Target, restriction endonuclease domain-containing protein from Halochromatium sp.: MLSDLDGDLGSVLQERFALLNQRHSFKPGDLVCWKPGLKNRRVPAYGNPAVVLEVLEAPITDGETESGSTYFREPLSLVLGLFWDREPGRGDFVAFHFDGRRFEPFEPERA
Starting binder, a nanobody (VHH): DVQLQESGGGLVQAGGSLRLSCAASGSVDDFDMMGWWRQAPGKEREFVARITSGGITDLADSVKGRFTISIDSAENTLALQMNRLKPEDTAVYYCFAQGDDSYWGQGTQVTVSS

The predicted pose of the binder on its target:
Amino acid sequence: MLSDLDGDLGSVLQERFALLNQRHSFKPGDLVCWKPGLKNRRVPAYGNPAVVLEVLEAPITDGETESGSTYFREPLSLVLGLFWDREPGRGDFVAFHFDGRRFEPFEPERA
Amino acid sequence: DVQLQESGGGLVQAGGSLRLSCAASGSVDDFDMMGWWRQAPGKEREFVARITSGGITDLADSVKGRFTISIDSAENTLALQMNRLKPEDTAVYYCFAQGDDSYWGQGTQVTVSS
């Protein structure tokens, strides 16, 4: 896994930090995808688009349903819709909360 | 490795209510989503409701306004509140959870008499 990273580990970490801080202005209907190396949820897969359904003015935290948890509590600023890629429900349109800092505009297939 | 156990099924008259519960052996907060599917005799299993991480819910059109899905993280359970039940709601109801794999409960029978 770490051996798959391009370049020295310190430089790659600094590049990921810079990507995380590169902010995009999203609006409902925009297509987005994970920034390289910043995926932290099982879906969508890298390279798969999601569509912005809502941009949250006040981000929420993933951990509000957890009591005593030490797990990651990131600010969730987007609601994204995506097509579910597993059974049951493959092809269903499903919505999730995400940290918008981890996403970038998706470039549609060029004709 | 993840076990799901439903409870709360039974026989109820049309117009009545039932609340199904699903206990999970792992934390309910570790799944991408949880939900309920049902299977009536001679039919394929069909979607009823889902709840994604962060609390976004989706319900089948046939149950919207009558059913409510929720997670209780403190009790580590998924619930389905079923109101204004109809005979066509008669089915085995299955809890499911999706993380690295898909996990199913054993099912609980709901029977709605006219």

Every structure and every verdict on binding below is a computer prediction, and nothing here has been measured in the lab. Residues are numbered straight along each chain as shown, so the nanobody numbers don't follow an antibody scheme.

The site on the target has two parts. One is a set of strands offering Val79, Trp84, Asp92, Val94, Ala95, Phe96 and His97, mostly greasy or aromatic. The other is loop: Arg42, which is positively charged, and the stretch from Arg86 to Gly89.

In the starting model, the nanobody's CDR1 meets the target's Arg42 through Asp30 and Asp32, while Met33 rests on Trp84. CDR2 covers the strands: Arg50 forms a salt bridge with Asp92, Thr52 hydrogen-bonds to the backbone of Ala95, and Ile56 sits among Val79, Ala95, Phe96 and His97. CDR3 supplies Gln98, Gly99, Asp100 and Ser102 around Arg42, Trp84, Arg86 and Glu87. Binder residues Trp37, Phe96 and Trp104 lie against Pro88.

Each trial changes the parent sequence, meaning the best design so far, and is judged against it.

## Trial 1: D100G

Asp100 is in the binder's CDR3, where its negative side chain forms a salt bridge with the target's Arg42. The swap to glycine removes both the side chain and its charge.

The variant is less likely to bind, by the model, so the starting design remains the parent sequence. Gly100 still makes a hydrogen bond through its backbone, to the target's Arg86, but the salt bridge is gone. Losing a charge that pairs with Arg42 is the probable reason in this version of the binder.

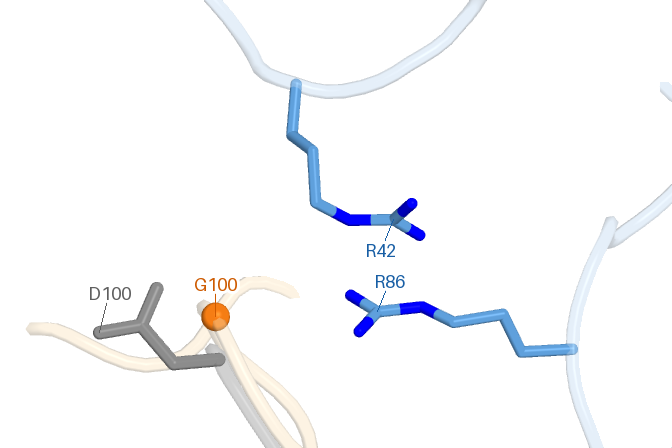
Close-up of D100G, with the old side chain in gray, the new residue in orange, and the target's Arg42 and Arg86 in blue. Only one of the repeated predictions is pictured each time, with dashes for its possible hydrogen bonds; the text counts only contacts that most of the models share.

## Trial 2: S53Y

Ser53 sits in CDR2. It is small and polar, and has only slight contact with the target's Phe96 and His97. Tyrosine puts a large aromatic ring in its place.

By the model, this version is more likely to bind, and it becomes the parent sequence. Tyr53 now lies against the target's Arg41, Phe72 and Leu76, none of which Ser53 touched. The likely gain is size: an aromatic side chain can cover surface that serine is too short to reach.

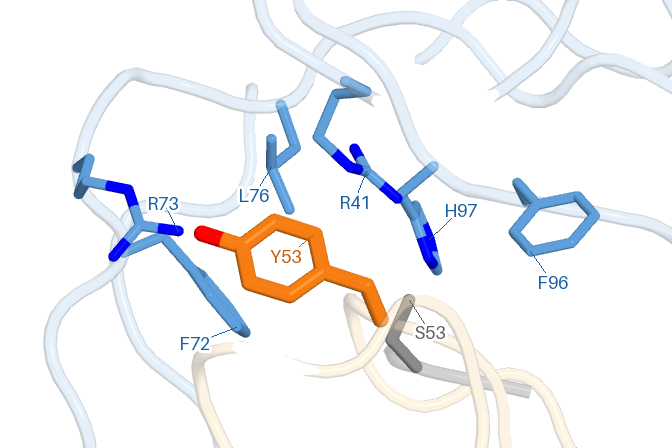
Close-up of S53Y, showing the target's Arg41, Phe72, Arg73, Leu76, Phe96 and His97.

## Trial 3: T52Y with S102N

Two swaps come together here. Thr52, in CDR2, hydrogen-bonds to the backbone of the target's Ala95 and rests on Phe96. Ser102, in CDR3, hydrogen-bonds to the backbone of Glu87. T52Y adds a bulky ring, while S102N exchanges one small polar side chain for a somewhat longer one.

The pair is much less likely to bind, by the model, and the parent sequence stays with Thr52 and Ser102. The prediction doesn't settle on a reliable placement for the variant, so there are no new contacts to read. Tyrosine may be too large for a spot that threonine fills, but this trial can't separate the two swaps.

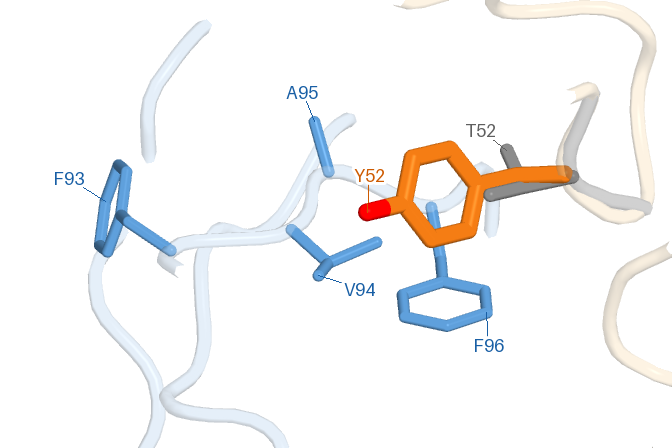
Close-up of T52Y, with the variant laid onto the earlier design's pose and the target's Phe93, Val94, Ala95 and Phe96 drawn.

## Trial 4: D32F

Asp32, in CDR1, lies against the target's Arg42 and forms a salt bridge with it. Phenylalanine trades that negative charge for a greasy ring.

The model rates the variant less likely to bind, so Asp32 stays. Phe32 does not lack contacts: it touches the target's Arg41, Val43, Trp84, Phe96 and Phe98. Elsewhere, the binder's Trp37 loses Gly89, and Ser102 loses its hydrogen bond to the backbone of Glu87. The probable lesson is that added greasy contact doesn't make up for the missing charge beside Arg42.

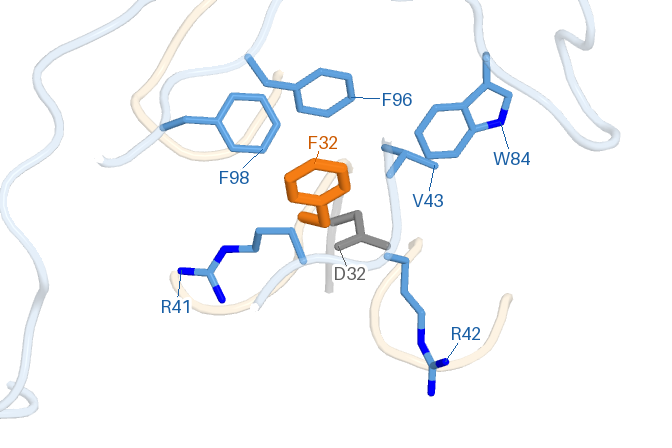
Close-up of D32F, with the target's Arg41, Arg42, Val43, Trp84, Phe96 and Phe98.

## Trial 5: D100T

This trial returns to Asp100, which in the current parent sequence has its salt bridge with the target's Arg42 and also a backbone hydrogen bond to Arg86. Threonine is similar in bulk but uncharged.

Here the variant is much less likely to bind, by the model, and is not carried forward. Thr100 keeps the backbone bond to Arg86 but has no salt bridge. Gln98 gains contacts with Trp84, Arg86 and Glu87, while Asp32 no longer lies against Arg42, Trp37 loses Gly89 and Tyr53 loses Leu76. As with D100G, the missing negative charge is a reasonable suspect.

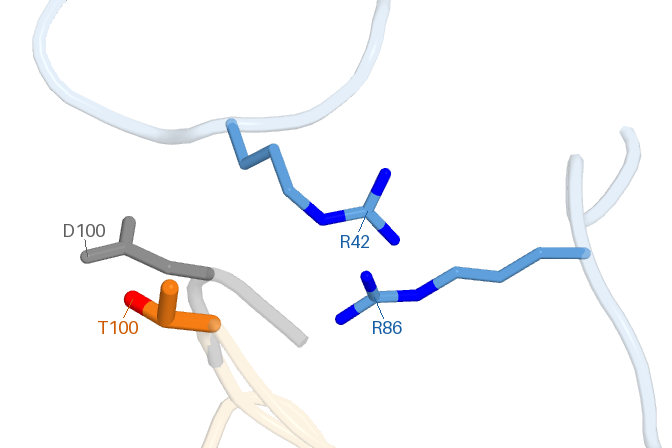
Close-up of D100T, with the target's Arg42 and Arg86.

## Trial 6: D30N with D32P

Both swaps fall in CDR1. Asp30 reaches the target's Arg42 with a backbone hydrogen bond, and Asp32 holds the same arginine by a salt bridge. Asparagine is close to aspartate in size but neutral; proline is neutral and rigid.

This double variant is much less likely to bind, by the model, and the parent sequence keeps both aspartates. Asn30 has only faint contact with Arg42 and Ser67, without the backbone bond. Pro32 still rests on Arg42 but can't form a salt bridge. Loss of negative charge near Arg42 probably contributes, though the share of each swap is unknown.

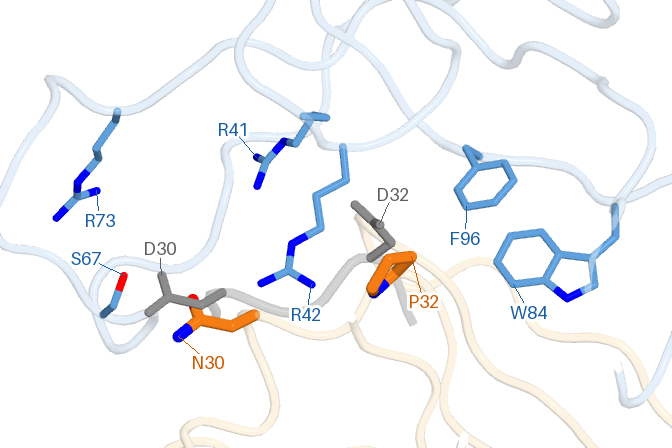
Close-up of D32P and D30N, with the target's Arg41, Arg42, Ser67, Arg73, Trp84 and Phe96.

## Trial 7: Y53Q

Tyr53, in CDR2, lies against the target's Arg41, Phe72 and Leu76. Glutamine is flexible and polar, with no ring.

The swap leaves the binder less likely to bind, by the model, so Tyr53 stays. Gln53 makes only marginal contact with Arg41 and His97. Together with S53Y, this suggests that the position benefits from a broad aromatic side chain rather than a merely polar one.

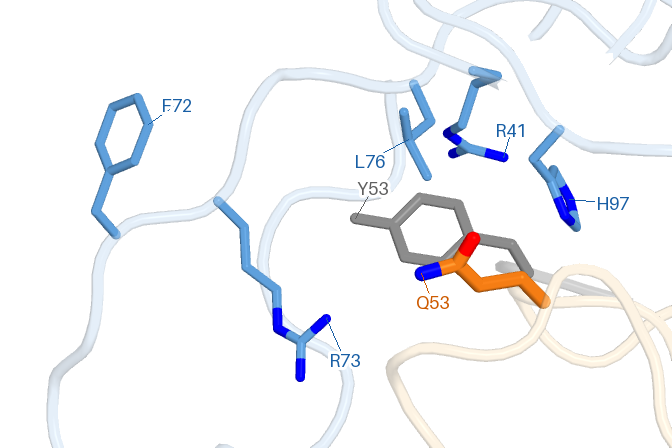
Close-up of Y53Q, with the target's Arg41, Phe72, Arg73, Leu76 and His97.

## Trial 8: D32Y

Asp32 is again the residue changed, with its salt bridge to the target's Arg42. Tyrosine is aromatic like phenylalanine, but carries a hydroxyl group.

The model makes this one much less likely to bind, and the parent sequence is unchanged. Tyr32 still rests on Arg42, but the salt bridge is lost and the whole binder shifts. Tyr53 picks up Phe96 and a hydrogen bond to the backbone of His97, while Trp37 loses Gly89 and Ser102 loses the backbone of Glu87. Every replacement tried at position 32 so far removes the negative charge, which is the likeliest common fault.

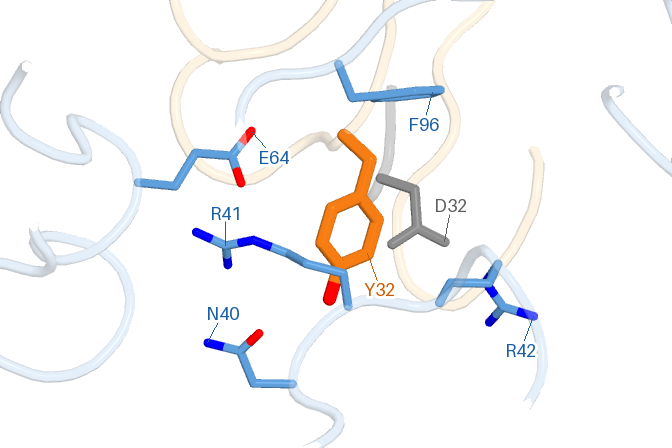
Close-up of D32Y, with the target's Asn40, Arg41, Arg42, Glu64 and Phe96.

## Trial 9: I56W

Ile56, in CDR2, sits on the strands against the target's Val79, Ala95, Phe96 and His97. Tryptophan is also largely greasy, but much bigger and aromatic.

This variant is more likely to bind, by the model, and becomes the parent sequence. Trp56 lies against Val94 and Ala95, a shorter list of neighbors than isoleucine had. The contacts therefore don't explain the improvement; they show only that a large greasy side chain is accepted here.

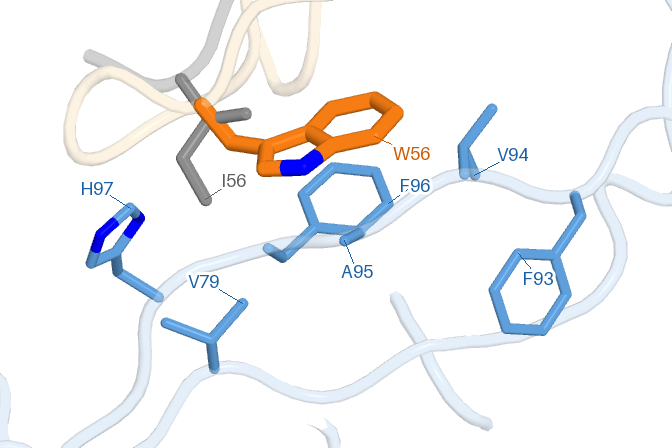
Close-up of I56W, with the target's Val79, Phe93, Val94, Ala95, Phe96 and His97.

## Trial 10: Q98W with S102N

Both swaps are in CDR3. Gln98 rests on the target's Trp84, and Ser102 hydrogen-bonds to the backbone of Glu87. Q98W replaces a polar chain with a large aromatic one; S102N keeps a small polar group.

The pair is more likely to bind, by the model, and is carried forward as the parent sequence. Trp98 now touches Arg42, Val43, Trp84 and Arg86, while Asn102 keeps the bond to Glu87. Asp32 gains a hydrogen bond to the backbone of Arg42, Met33 gains Val94, and the backbone bond of Gly99 moves from Arg86 to Arg42. The wider reach of tryptophan is a plausible source of the gain, but the swaps aren't tested apart.

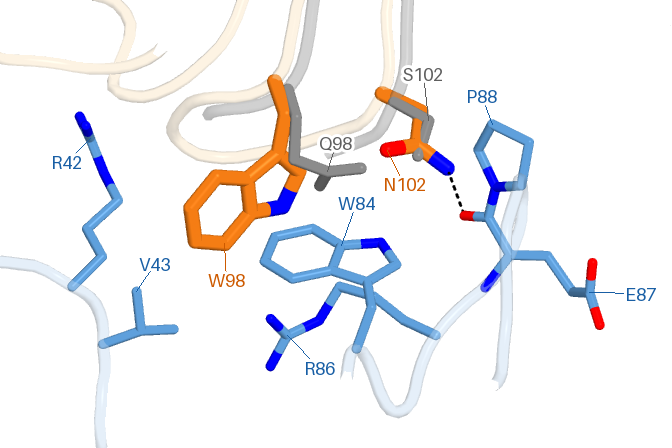
Close-up of Q98W and S102N, with the target's Arg42, Val43, Trp84, Arg86, Glu87 and Pro88.

## Trial 11: D100G

The glycine swap is repeated in the current parent sequence, where Asp100 still forms its salt bridge with the target's Arg42.

This time the variant is about as likely to bind, by the model, and the parent sequence stays. Gly100 hardly meets Arg42, and Asp32 loses its hydrogen bond to that residue's backbone. Gly54 gains a backbone hydrogen bond to His97. Other contacts in this newer parent may make the Asp100 charge less critical, though the model doesn't show which.

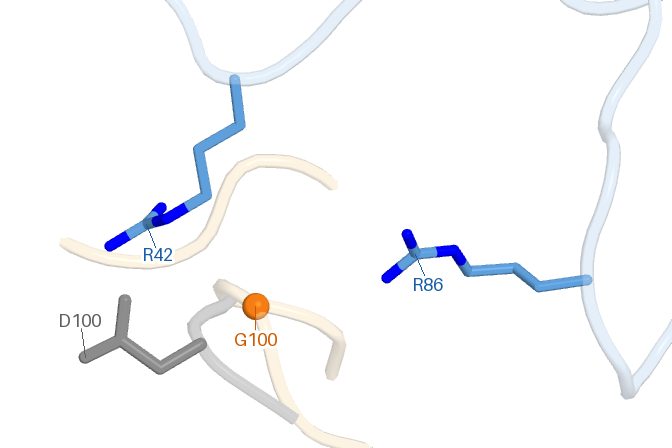
Close-up of D100G in the later parent sequence, with the target's Arg42 and Arg86.

## Trial 12: D100G with D101R

D100G now comes with a change next door. Asp100 has the salt bridge with the target's Arg42; Asp101, also in CDR3, has no lasting contact with the target. D101R reverses its charge.

The double variant has about the same chance of binding, by the model, so nothing is carried forward. Arg101 makes no steady contact either. Asp32 loses its bond to the backbone of Arg42, and Trp37 loses Gly89. Position 101 probably sits too far from the target's surface for its charge to count for much.

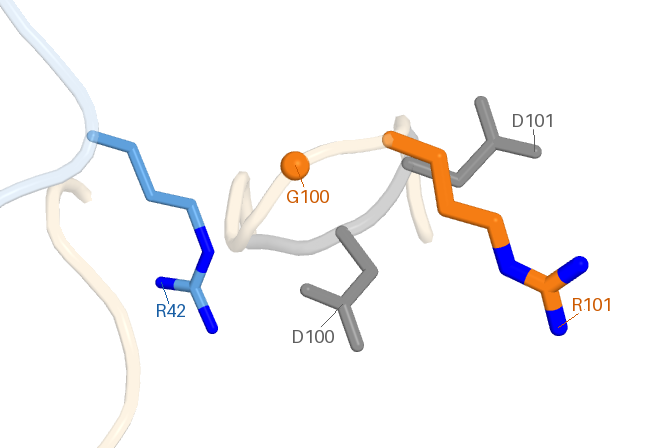
Close-up of D100G and D101R, with the target's Arg42.

## Trial 13: D29S

Asp29 is in CDR1 but makes no steady contact with the target. Serine is smaller and uncharged.

By the model, binding is about equally likely, and Asp29 stays. Ser29 makes no steady contact either, which fits the flat result.

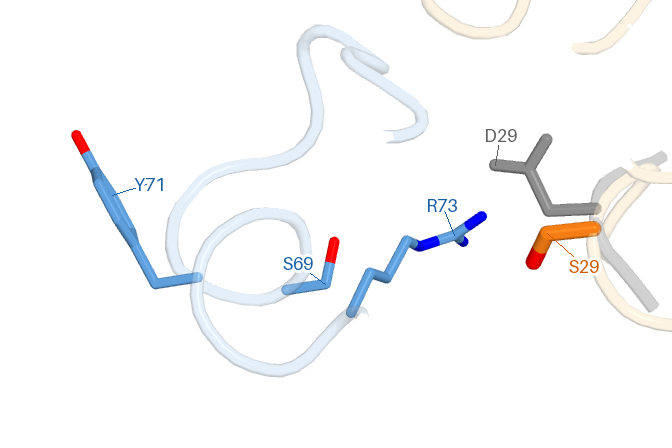
Close-up of D29S, with the target's Ser69, Tyr71 and Arg73.

## Trial 14: V28I

Val28, at the start of CDR1, also lacks steady contact with the target. Isoleucine is slightly larger and equally greasy.

The variant is neither more nor less likely to bind, by the model, to any clear degree, so Val28 is kept. Ile28 still doesn't reach the target, and so small a change away from the interface would be expected to do little.

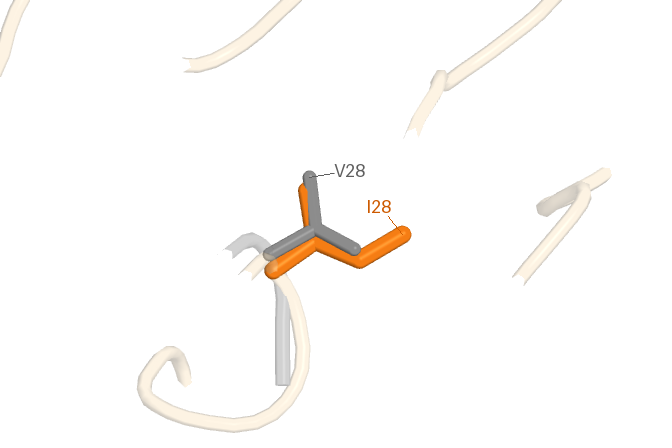
Close-up of V28I, where no target residue is close enough to be drawn.

## Trial 15: G54F

Gly54, in CDR2, has slight contact with the target's Ile60, Leu76 and His97. Phenylalanine adds a large ring where there was no side chain.

The result is much less likely to bind, by the model, and Gly54 stays. Phe54 does lie against Asp62, Leu76 and His97, and Trp98 gains Pro88. However, Asp32 loses its salt bridge with Arg41 and its bond to the backbone of Arg42, and Trp37 loses Gly89. The added bulk probably disturbs better contacts elsewhere.

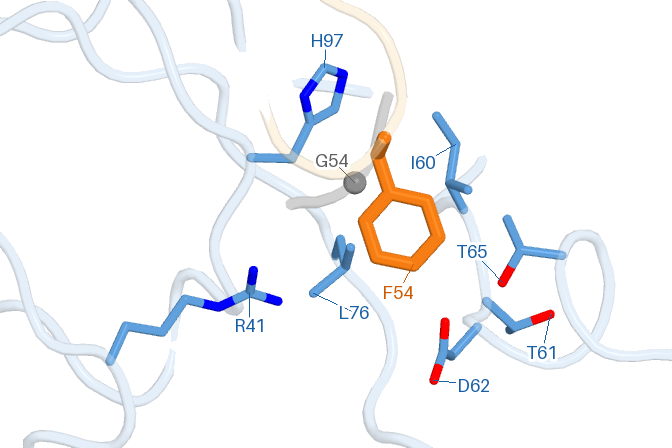
Close-up of G54F, with the target's Arg41, Ile60, Thr61, Asp62, Thr65, Leu76 and His97.

## Trial 16: D58E with D100G

Asp58, in CDR2, only grazes the target's Phe93, and glutamate lengthens it while keeping the charge. D100G again removes the partner of Arg42.

The pair is about as likely to bind, by the model, and the parent sequence holds. Glu58 has the same slight contact with Phe93. Gly100 has little contact with Arg42, Asp32 loses its bond to that residue's backbone, and Met33 loses Val94. The even result fits D58E being a mild change that preserves charge.

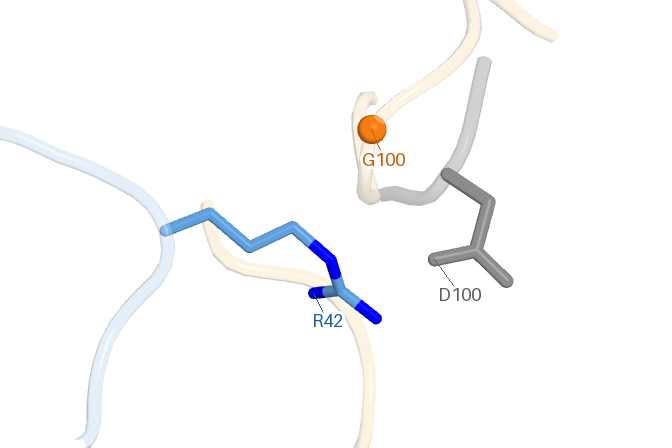
Close-up of D100G from this double variant, with the target's Arg42.

## Trial 17: W98F

Trp98, in CDR3, touches the target's Arg42, Val43, Trp84 and Arg86. Phenylalanine is smaller but still aromatic.

The two versions are about equally likely to bind, by the model, so Trp98 remains. Phe98 touches the same four residues, though Met33 loses Val94. An aromatic ring, rather than tryptophan in particular, may be what suits this position.

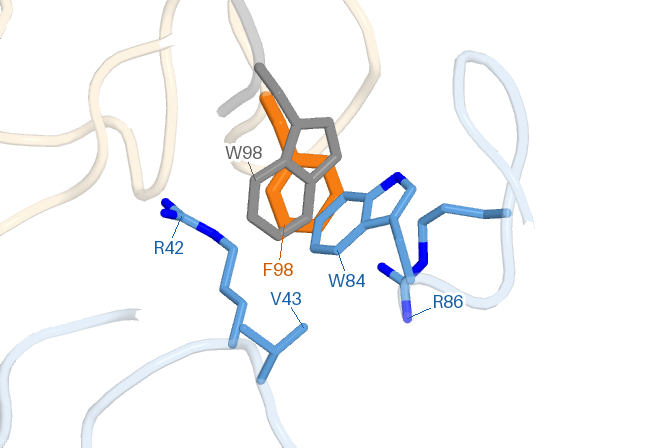
Close-up of W98F, with the target's Arg42, Val43, Trp84 and Arg86.

## The best design and what the target wants

The overall best is the design from trial 10, which carries S53Y, I56W, Q98W and S102N. It is much more likely to bind than the starting design, by the model.

Final binder: DVQLQESGGGLVQAGGSLRLSCAASGSVDDFDMMGWWRQAPGKEREFVARITYGGWTDLADSVKGRFTISIDSAENTLALQMNRLKPEDTAVYYCFAWGDDNYWGQGTQVTVSS

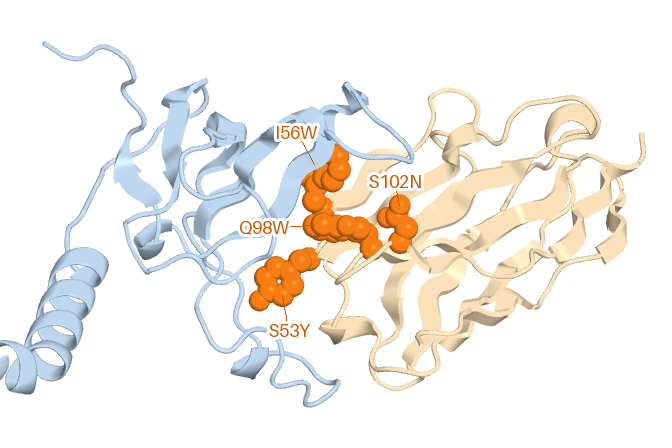
The whole final complex, with the target in pale blue, the binder in pale orange, and the side chains that differ from the start as orange spheres.

The predictions favor a binder that brings negative charge to the target's arginine loop and broad aromatic side chains to the surfaces around it. Position 32 is the clearest case for charge: Asp32 pairs with Arg42, and phenylalanine, tyrosine and, alongside D30N, proline all do worse. Asp100 plays a similar part, but its importance depends on context. Glycine and threonine hurt in earlier parents, while glycine is tolerated in the last one.

Position 53 favors tyrosine over serine or glutamine, and position 56 favors tryptophan over isoleucine. Position 98 appears to want an aromatic ring, since tryptophan and phenylalanine come out level, though Q98W was only tried together with S102N. Asn102 is compatible with the best design, but its own effect is unknown.

Bulk is not welcome everywhere. Gly54 is best left small, and Thr52 is probably best kept, although T52Y was only tried with S102N. Swaps at 28 and 29 change little, and those at 58 and 101, tried only alongside D100G, show no clear benefit.

Arg50, which pairs with the target's Asp92, and Trp37, Phe96 and Trp104, which sit against Pro88, were never varied. Their contacts make them sensible to keep, but no trial tests them.